Biochemist: The target is dynein light chain from Euplotes crassus: MTKYSINIIDMDSDLQDKCKAIIIDAFDKHLDEKNIADDIRKKIQKEHEPSWNCIVGKHFGAHVVHQTNCYLFCSYGELSILLWKSG

The starting minibinder is: GKELIVKVYLRKEKGKPLEAKVEYYDENDNLLTRLSPDERRRAEEAARRFLETVRRNAPDADGFVAVGETRLRR

Folding the sequences together gives this model.
């Protein structure tokens, strides 16, 4: 079982796969927490047009206004990740 | 350039005040150091909006990092 799990998603399957790979790689490489949200965001923007936003932390809710098909709320271990494009 | 990109970086550590940094770029990733008064007003509103969004999602969180951007027409 991987540490990665999806809580809520509004993405097509191609973008979902790219986001999953980017997120897992970022955490498996033990990136510094200080920059991990920006690293994930930057890599996703290479795969999909801007503008992407990212929150990484514990115990937060996911309630944002987002573009259709550009929203992912997921977990990696004890951390939650929220990714979205502003609508 | 045609765009003003407002990047907002937020960091919260338990027991410490929220830290915020705002940077401005054009569409070619050049750092902008001067904005017109109208551009500054719109950029500051965009940054406030991102902060409000993060606070709504992490109202009681004591540990997070958040990064976002807003693209505005110049």
């Amino acid at each position: 079982m991987t540490k990665y799990s999806i809580n809520i998603i509004d993405m097509d399957s191609d973008l979902q796969d790219k986001c999953k790979a980017i997120i897992i790689d970022a955490f498996d490489k033990h990136l510094d927490e200080k920059n991990i949200a920006d690293d994930i965001r930057k890599k996703i923007q290479k795969e999909h047009e801007p503008s992407w936003n990212c929150i990484v932390g514990k115990h937060f809710g996911a309630h944002v206004v987002h573009q259709t098909n550009c929203y992912l709320f997921c977990s990696y271990g004890e951390l939650s990740i929220l990714l979205w494009k502003s609508g | 350039g045609k765009e003003l990109i407002v990047k907002v970086y937020l960091r919260k550590e338990k027991g410490k005040p929220l830290e915020a940094k705002v940077e401005y770029y054009d569409e070619n990733d050049n750092l902008l150091t001067r904005l017109s008064p109208d551009e500054r007003r719109r950029a500051e509103e965009a940054a406030r909006r991102f902060l409000e969004t993060v606070r709504r999602n992490a109202p009681d969180a004591d540990g997070f990092v958040a990064v976002g951007e807003t693209r505005l027409r110049r």

Structural biologist: Every structure here, and every gain, loss or tie, is a computed estimate rather than a measurement.

Biochemist: The first variant is F50Y, in the binder's first helix. What does the phenylalanine touch?

Structural biologist: It rests against target N53 and W84. The variant scores far below the starting design. Tyrosine keeps N53 but loses W84, and binder N57 loses its backbone hydrogen bond to target G61. The added hydroxyl may fit poorly here and displace the helix.

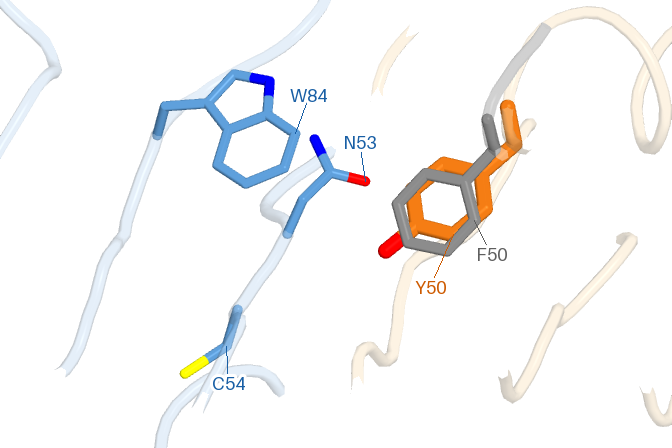
F50Y beside target N53, C54 and W84, with the old side chain gray, the new one orange and target residues blue. Only one of the repeated predictions is pictured each time, with dashes for its possible hydrogen bonds; some don't hold up in repeat predictions, and the text doesn't count them.

Biochemist: What about R71G, in the binder's third strand?

Structural biologist: The arginine lies against target P50 and hydrogen-bonds to S51. With glycine, the design ranks far lower, and no reliable pose emerges. Removing the side chain probably costs that anchorage and loosens the strand.

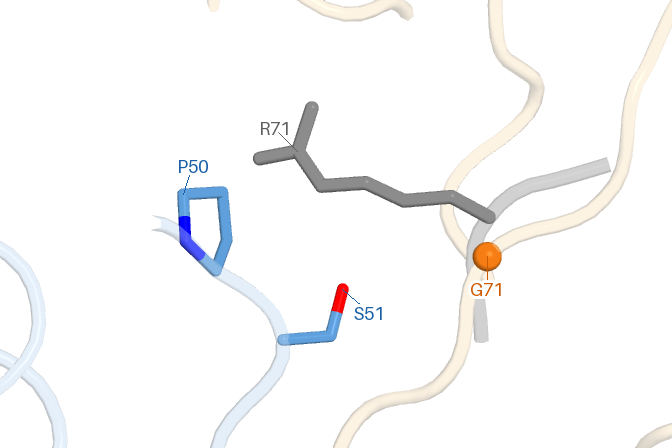
R71G, overlaid on the earlier design's pose, with target P50 and S51.

Biochemist: And R71Y, facing the same target loop?

Structural biologist: Replacing arginine's contacts with P50 and S51 this way makes binding much less likely, by the model. The placement is again uncertain, but bulk alone seems no substitute for arginine.

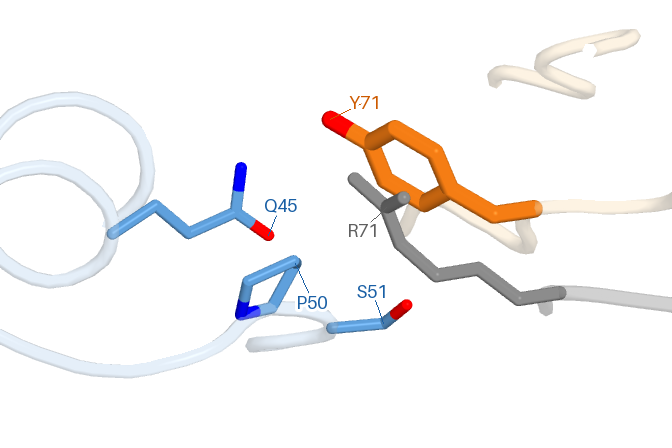
R71Y with target Q45, P50 and S51.

Biochemist: What does V54L do in the first helix?

Structural biologist: Valine meets target I55. Leucine scores far below it, with no trustworthy arrangement of the complex. Both are hydrophobic, so I suspect the longer side chain lacks room.

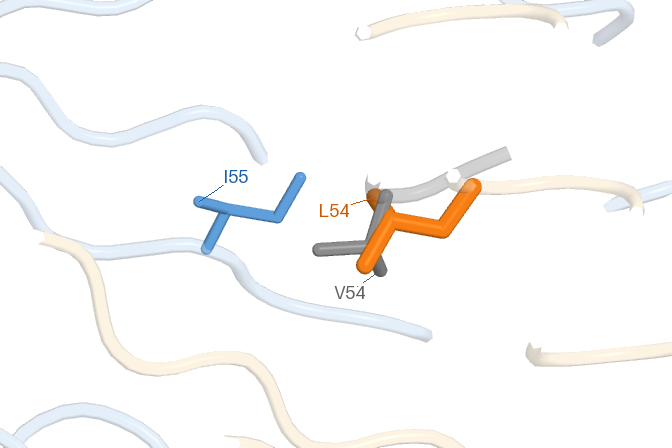
V54L with target I55.

Biochemist: And A66M, in the third strand?

Structural biologist: That alanine also touches target I55. The variant ranks lower than the start. Methionine additionally reaches target N53 and W84, but binder F50 loses W84 and binder V54 loses I55. It seems to crowd out its own neighbors.

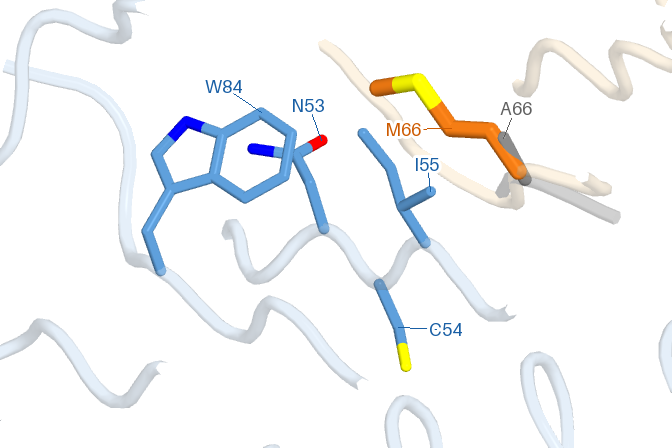
A66M with target N53, C54, I55 and W84.

Biochemist: How does R71V fare?

Structural biologist: It replaces the arginine at target P50 and S51, and ranks far lower. Valine still touches P50, but neither it nor binder E69 hydrogen-bonds to S51. Hydrophobic contact with the proline appears insufficient.

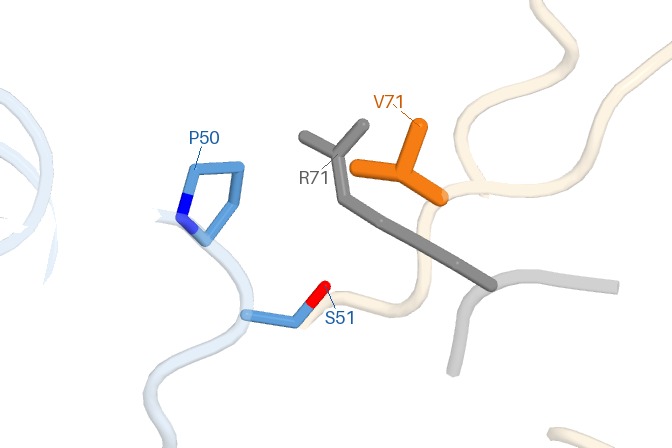
R71V with target P50 and S51.

Biochemist: And R71K, which keeps the charge?

Structural biologist: Lysine in arginine's place beside target P50 and S51 scores below the start. It only grazes S51, and binder N57 loses target G61 and A62. Lysine suffers less than the other replacements here, so length or charge may help, with arginine's flat guanidinium group fitting best.

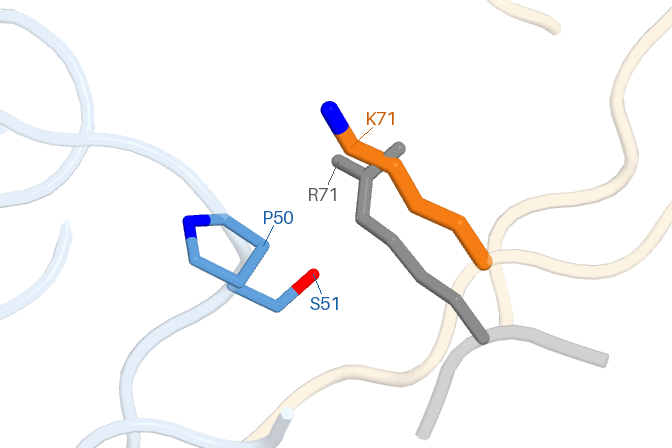
R71K with target P50 and S51.

Biochemist: What do the original residues touch in K7E+S36T+G63E+V65P?

Structural biologist: K7 sits near the like charge of target R41, S36 has no consistent partner, and G63 brushes target G57 and K58. V65 contacts target E33 and K34 and pairs backbones with V56. The combination ranks far lower and cannot be placed reliably. Proline lacks the amide hydrogen used in strand pairing, making it a suspect, though no replacement is isolated.

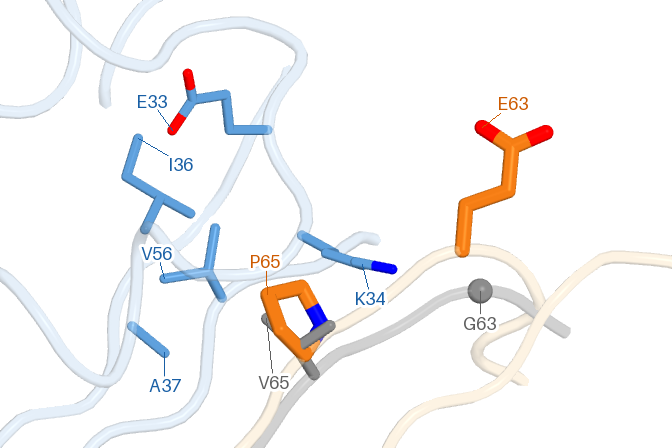
V65P and G63E with target E33, K34, I36, A37 and V56.

Biochemist: What happens with N57Q, in the first helix?

Structural biologist: Asparagine lies along target G61, A62 and H63, hydrogen-bonding to the backbones of G61 and H63. Glutamine scores above it, and this variant becomes the best design so far. It keeps those bonds, adds one to the A62 backbone and touches target V64. Its extra reach may suit this loop.

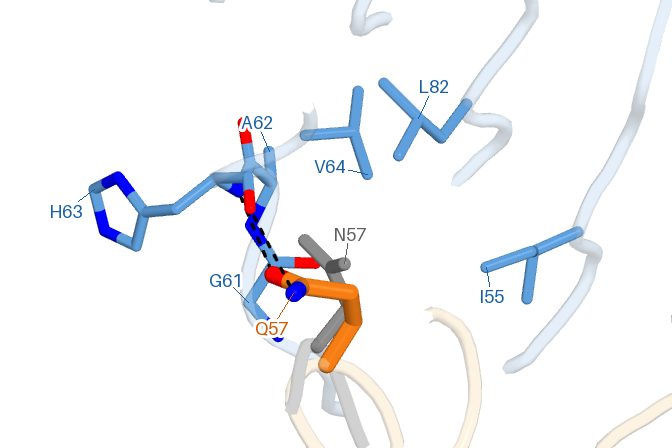
N57Q with target I55, G61, A62, H63, V64 and L82.

Biochemist: On that background, what about K7H+A58M+F64L+V65A?

Structural biologist: K7 forms a salt bridge with target D38 but lies near the positive R41 and K42. A58 skims target F60, F64 now only skims I55, V56 and G57, and V65 touches K34 and pairs with V56. This variant is more likely to bind, by the model, so all four replacements carry forward.

L64 settles against target I55 and F60, while A65 keeps the V56 pairing and touches E33 and K34. H7 has little target contact, and M58 nothing steady. Binder A61 gains target F60, and binder D62 and G63 form backbone hydrogen bonds with target K58. Longer strand pairing and less repulsion could explain the gain, but no single replacement can be credited. Binder R71 loses its bond to target S51, so that bond seems dispensable here.

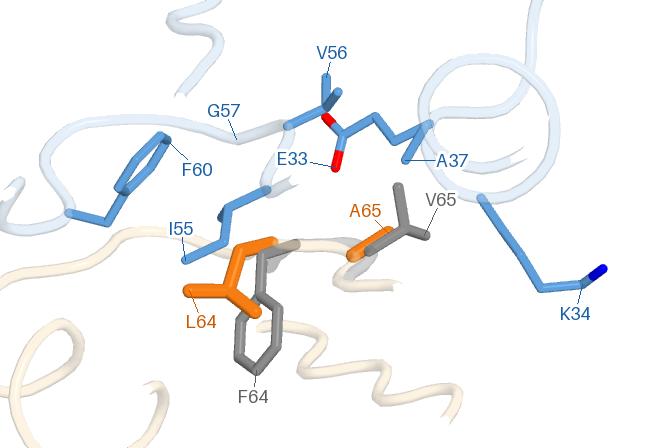
V65A and F64L with target E33, K34, A37, I55, V56, G57 and F60.

Biochemist: What about R11K, in the first strand?

Structural biologist: Arginine now only brushes target D32 and K34. The variant ranks level with the best design so far and is not kept. Lysine finds no lasting partner, suggesting this position contributes little.

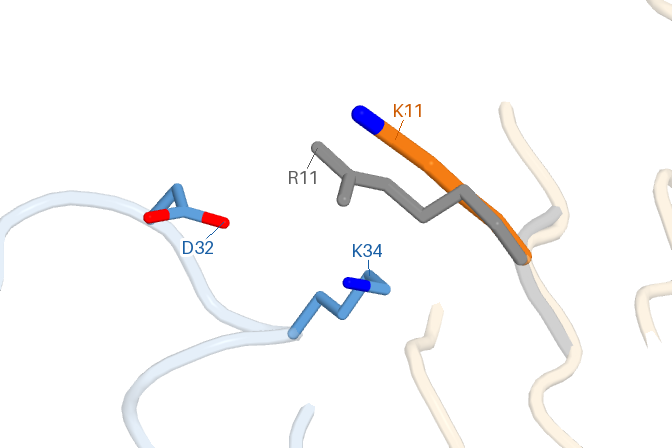
R11K with target D32 and K34.

Biochemist: And G63Y?

Structural biologist: Glycine pairs backbones with target K58. The score is essentially unchanged, so glycine stays. Tyrosine preserves that bond and touches target E33, G57, K58 and L79. The contacts don't explain why the extra surface earns nothing.

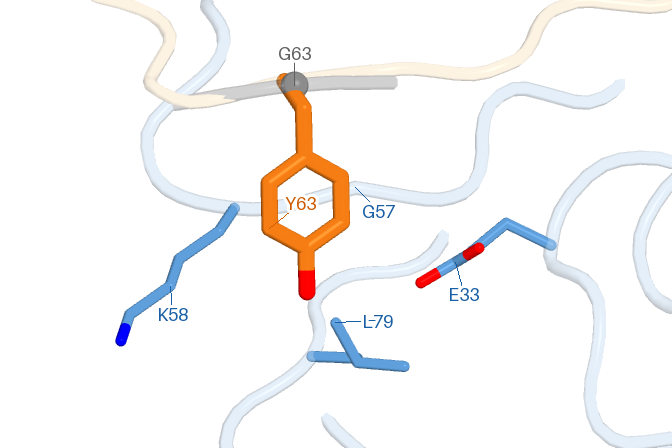
G63Y with target E33, G57, K58 and L79.

Biochemist: How does F50Y+D60G+A65P+R71K compare?

Structural biologist: F50 touches target N53 and W84, D60 grazes H59, A65 meets E33 and K34 while pairing with V56, and R71 rests on P50. The variant scores far below the best design so far, without a dependable pose. F50Y and R71K each hurt alone earlier, and proline may disrupt the pairing, but their shares cannot be separated.

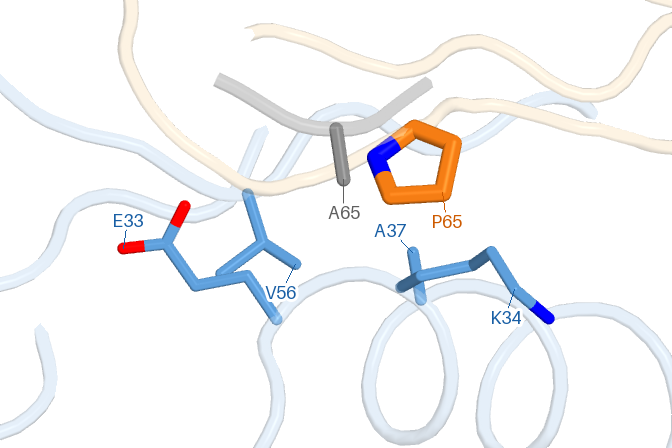
A65P, overlaid on the earlier design's pose, with target E33, K34, A37 and V56.

Biochemist: What does D60Y do, in a binder loop?

Structural biologist: Aspartate makes glancing contact with target H59. Binding is about equally likely with tyrosine, by the model, so D60 remains. The ring also only grazes H59, probably too peripheral to matter.

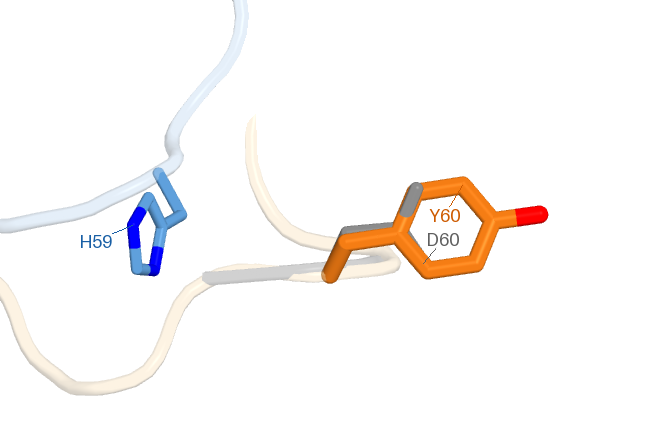
D60Y with target H59.

Biochemist: And Q57N, restoring the asparagine?

Structural biologist: Glutamine touches target G61, H63 and V64 and hydrogen-bonds to the backbone from G61 to H63. The reversal ranks about the same, and Q57 stays. Asparagine now makes the same hydrogen bonds, although it misses V64 and binder V54 loses target I55. Glutamine's earlier advantage apparently depends on the surrounding sequence.

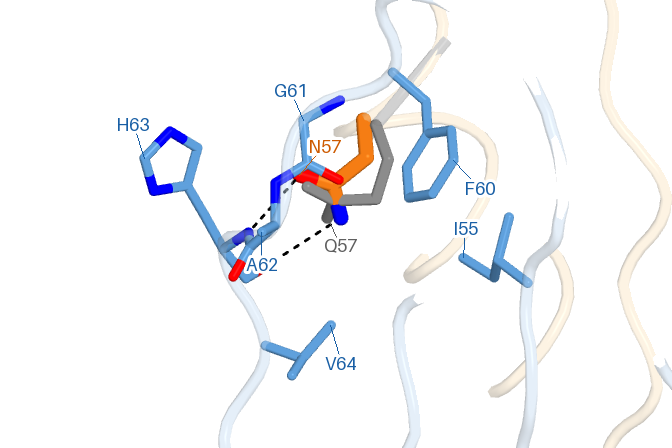
Q57N with target I55, F60, G61, A62, H63 and V64.

Biochemist: What about R11K+A61T+L64Y+A65I?

Structural biologist: R11 brushes target D32 and K34, A61 touches F60, L64 contacts I55 and F60, and A65 meets E33 and K34 and pairs with V56. Together the replacements rank far lower. T61 hydrogen-bonds to the target K58 backbone, but it and Y64 both lose F60, which binder M58 now touches. I65 keeps alanine's contacts, K11 has no steady ones, and binder V67 loses target D38. Since R11K alone is neutral, the bulkier residues at 61, 64 and 65 are the likelier cause, individually or jointly.

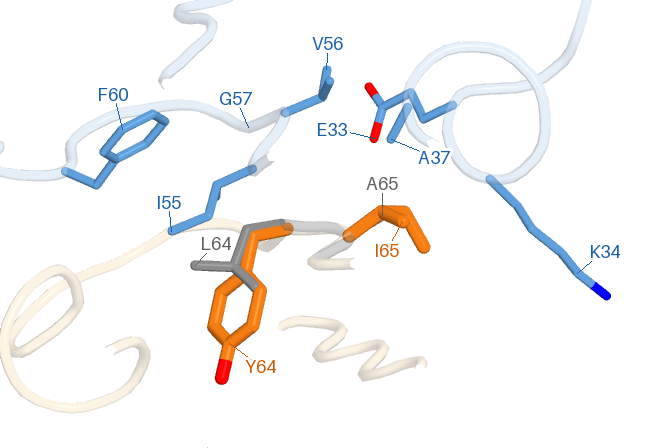
A65I and L64Y with target E33, K34, A37, I55, V56, G57 and F60.

Biochemist: Which design is best overall?

Structural biologist: The one carrying K7H+N57Q+A58M+F64L+V65A, which ranks far above the start and has a confidently predicted interface: GKELIVHVYLRKEKGKPLEAKVEYYDENDNLLTRLSPDERRRAEEAARRFLETVRRQMPDADGLAAVGETRLRR

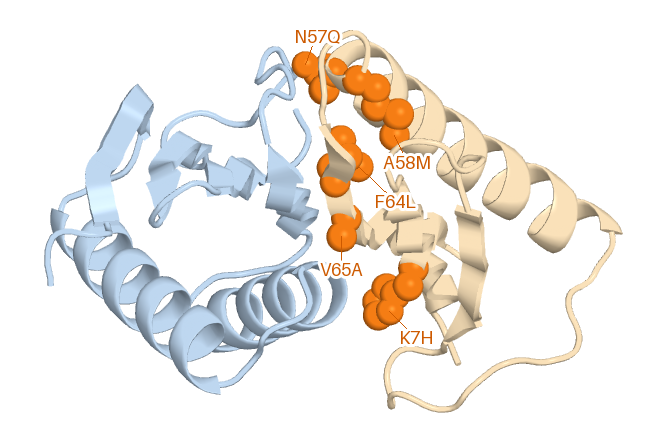
The final complex, with the target pale blue, the binder pale orange and side chains that differ from the start as orange spheres.

Biochemist: What does this target want from a binder?

Structural biologist: The predictions favor a strand paired along the target's backbone, with binder D62 and G63 bonding to K58, A65 to V56, V67 to C54 and E69 to N53. Binder V67 also covers target A37, D38 and R41, and the acidic E69 forms a salt bridge with R41. Arginine is preferred at binder 71, beside target P50.

They also favor closely fitted hydrophobic side chains: binder F50 against target W84, small V54 and A66 against I55, and A61 and L64 against F60. Binder 57 suits an amide, glutamine or asparagine, along the target's G61 to H63 loop. Binder 11, 60 and 63 tolerate the replacements tried singly.

The predictions argue against tyrosine at 50, larger residues at 54 or 66, and replacing R71. Proline at 65 and added bulk across 61, 64 and 65 also look unfavorable, though that evidence comes only from combinations.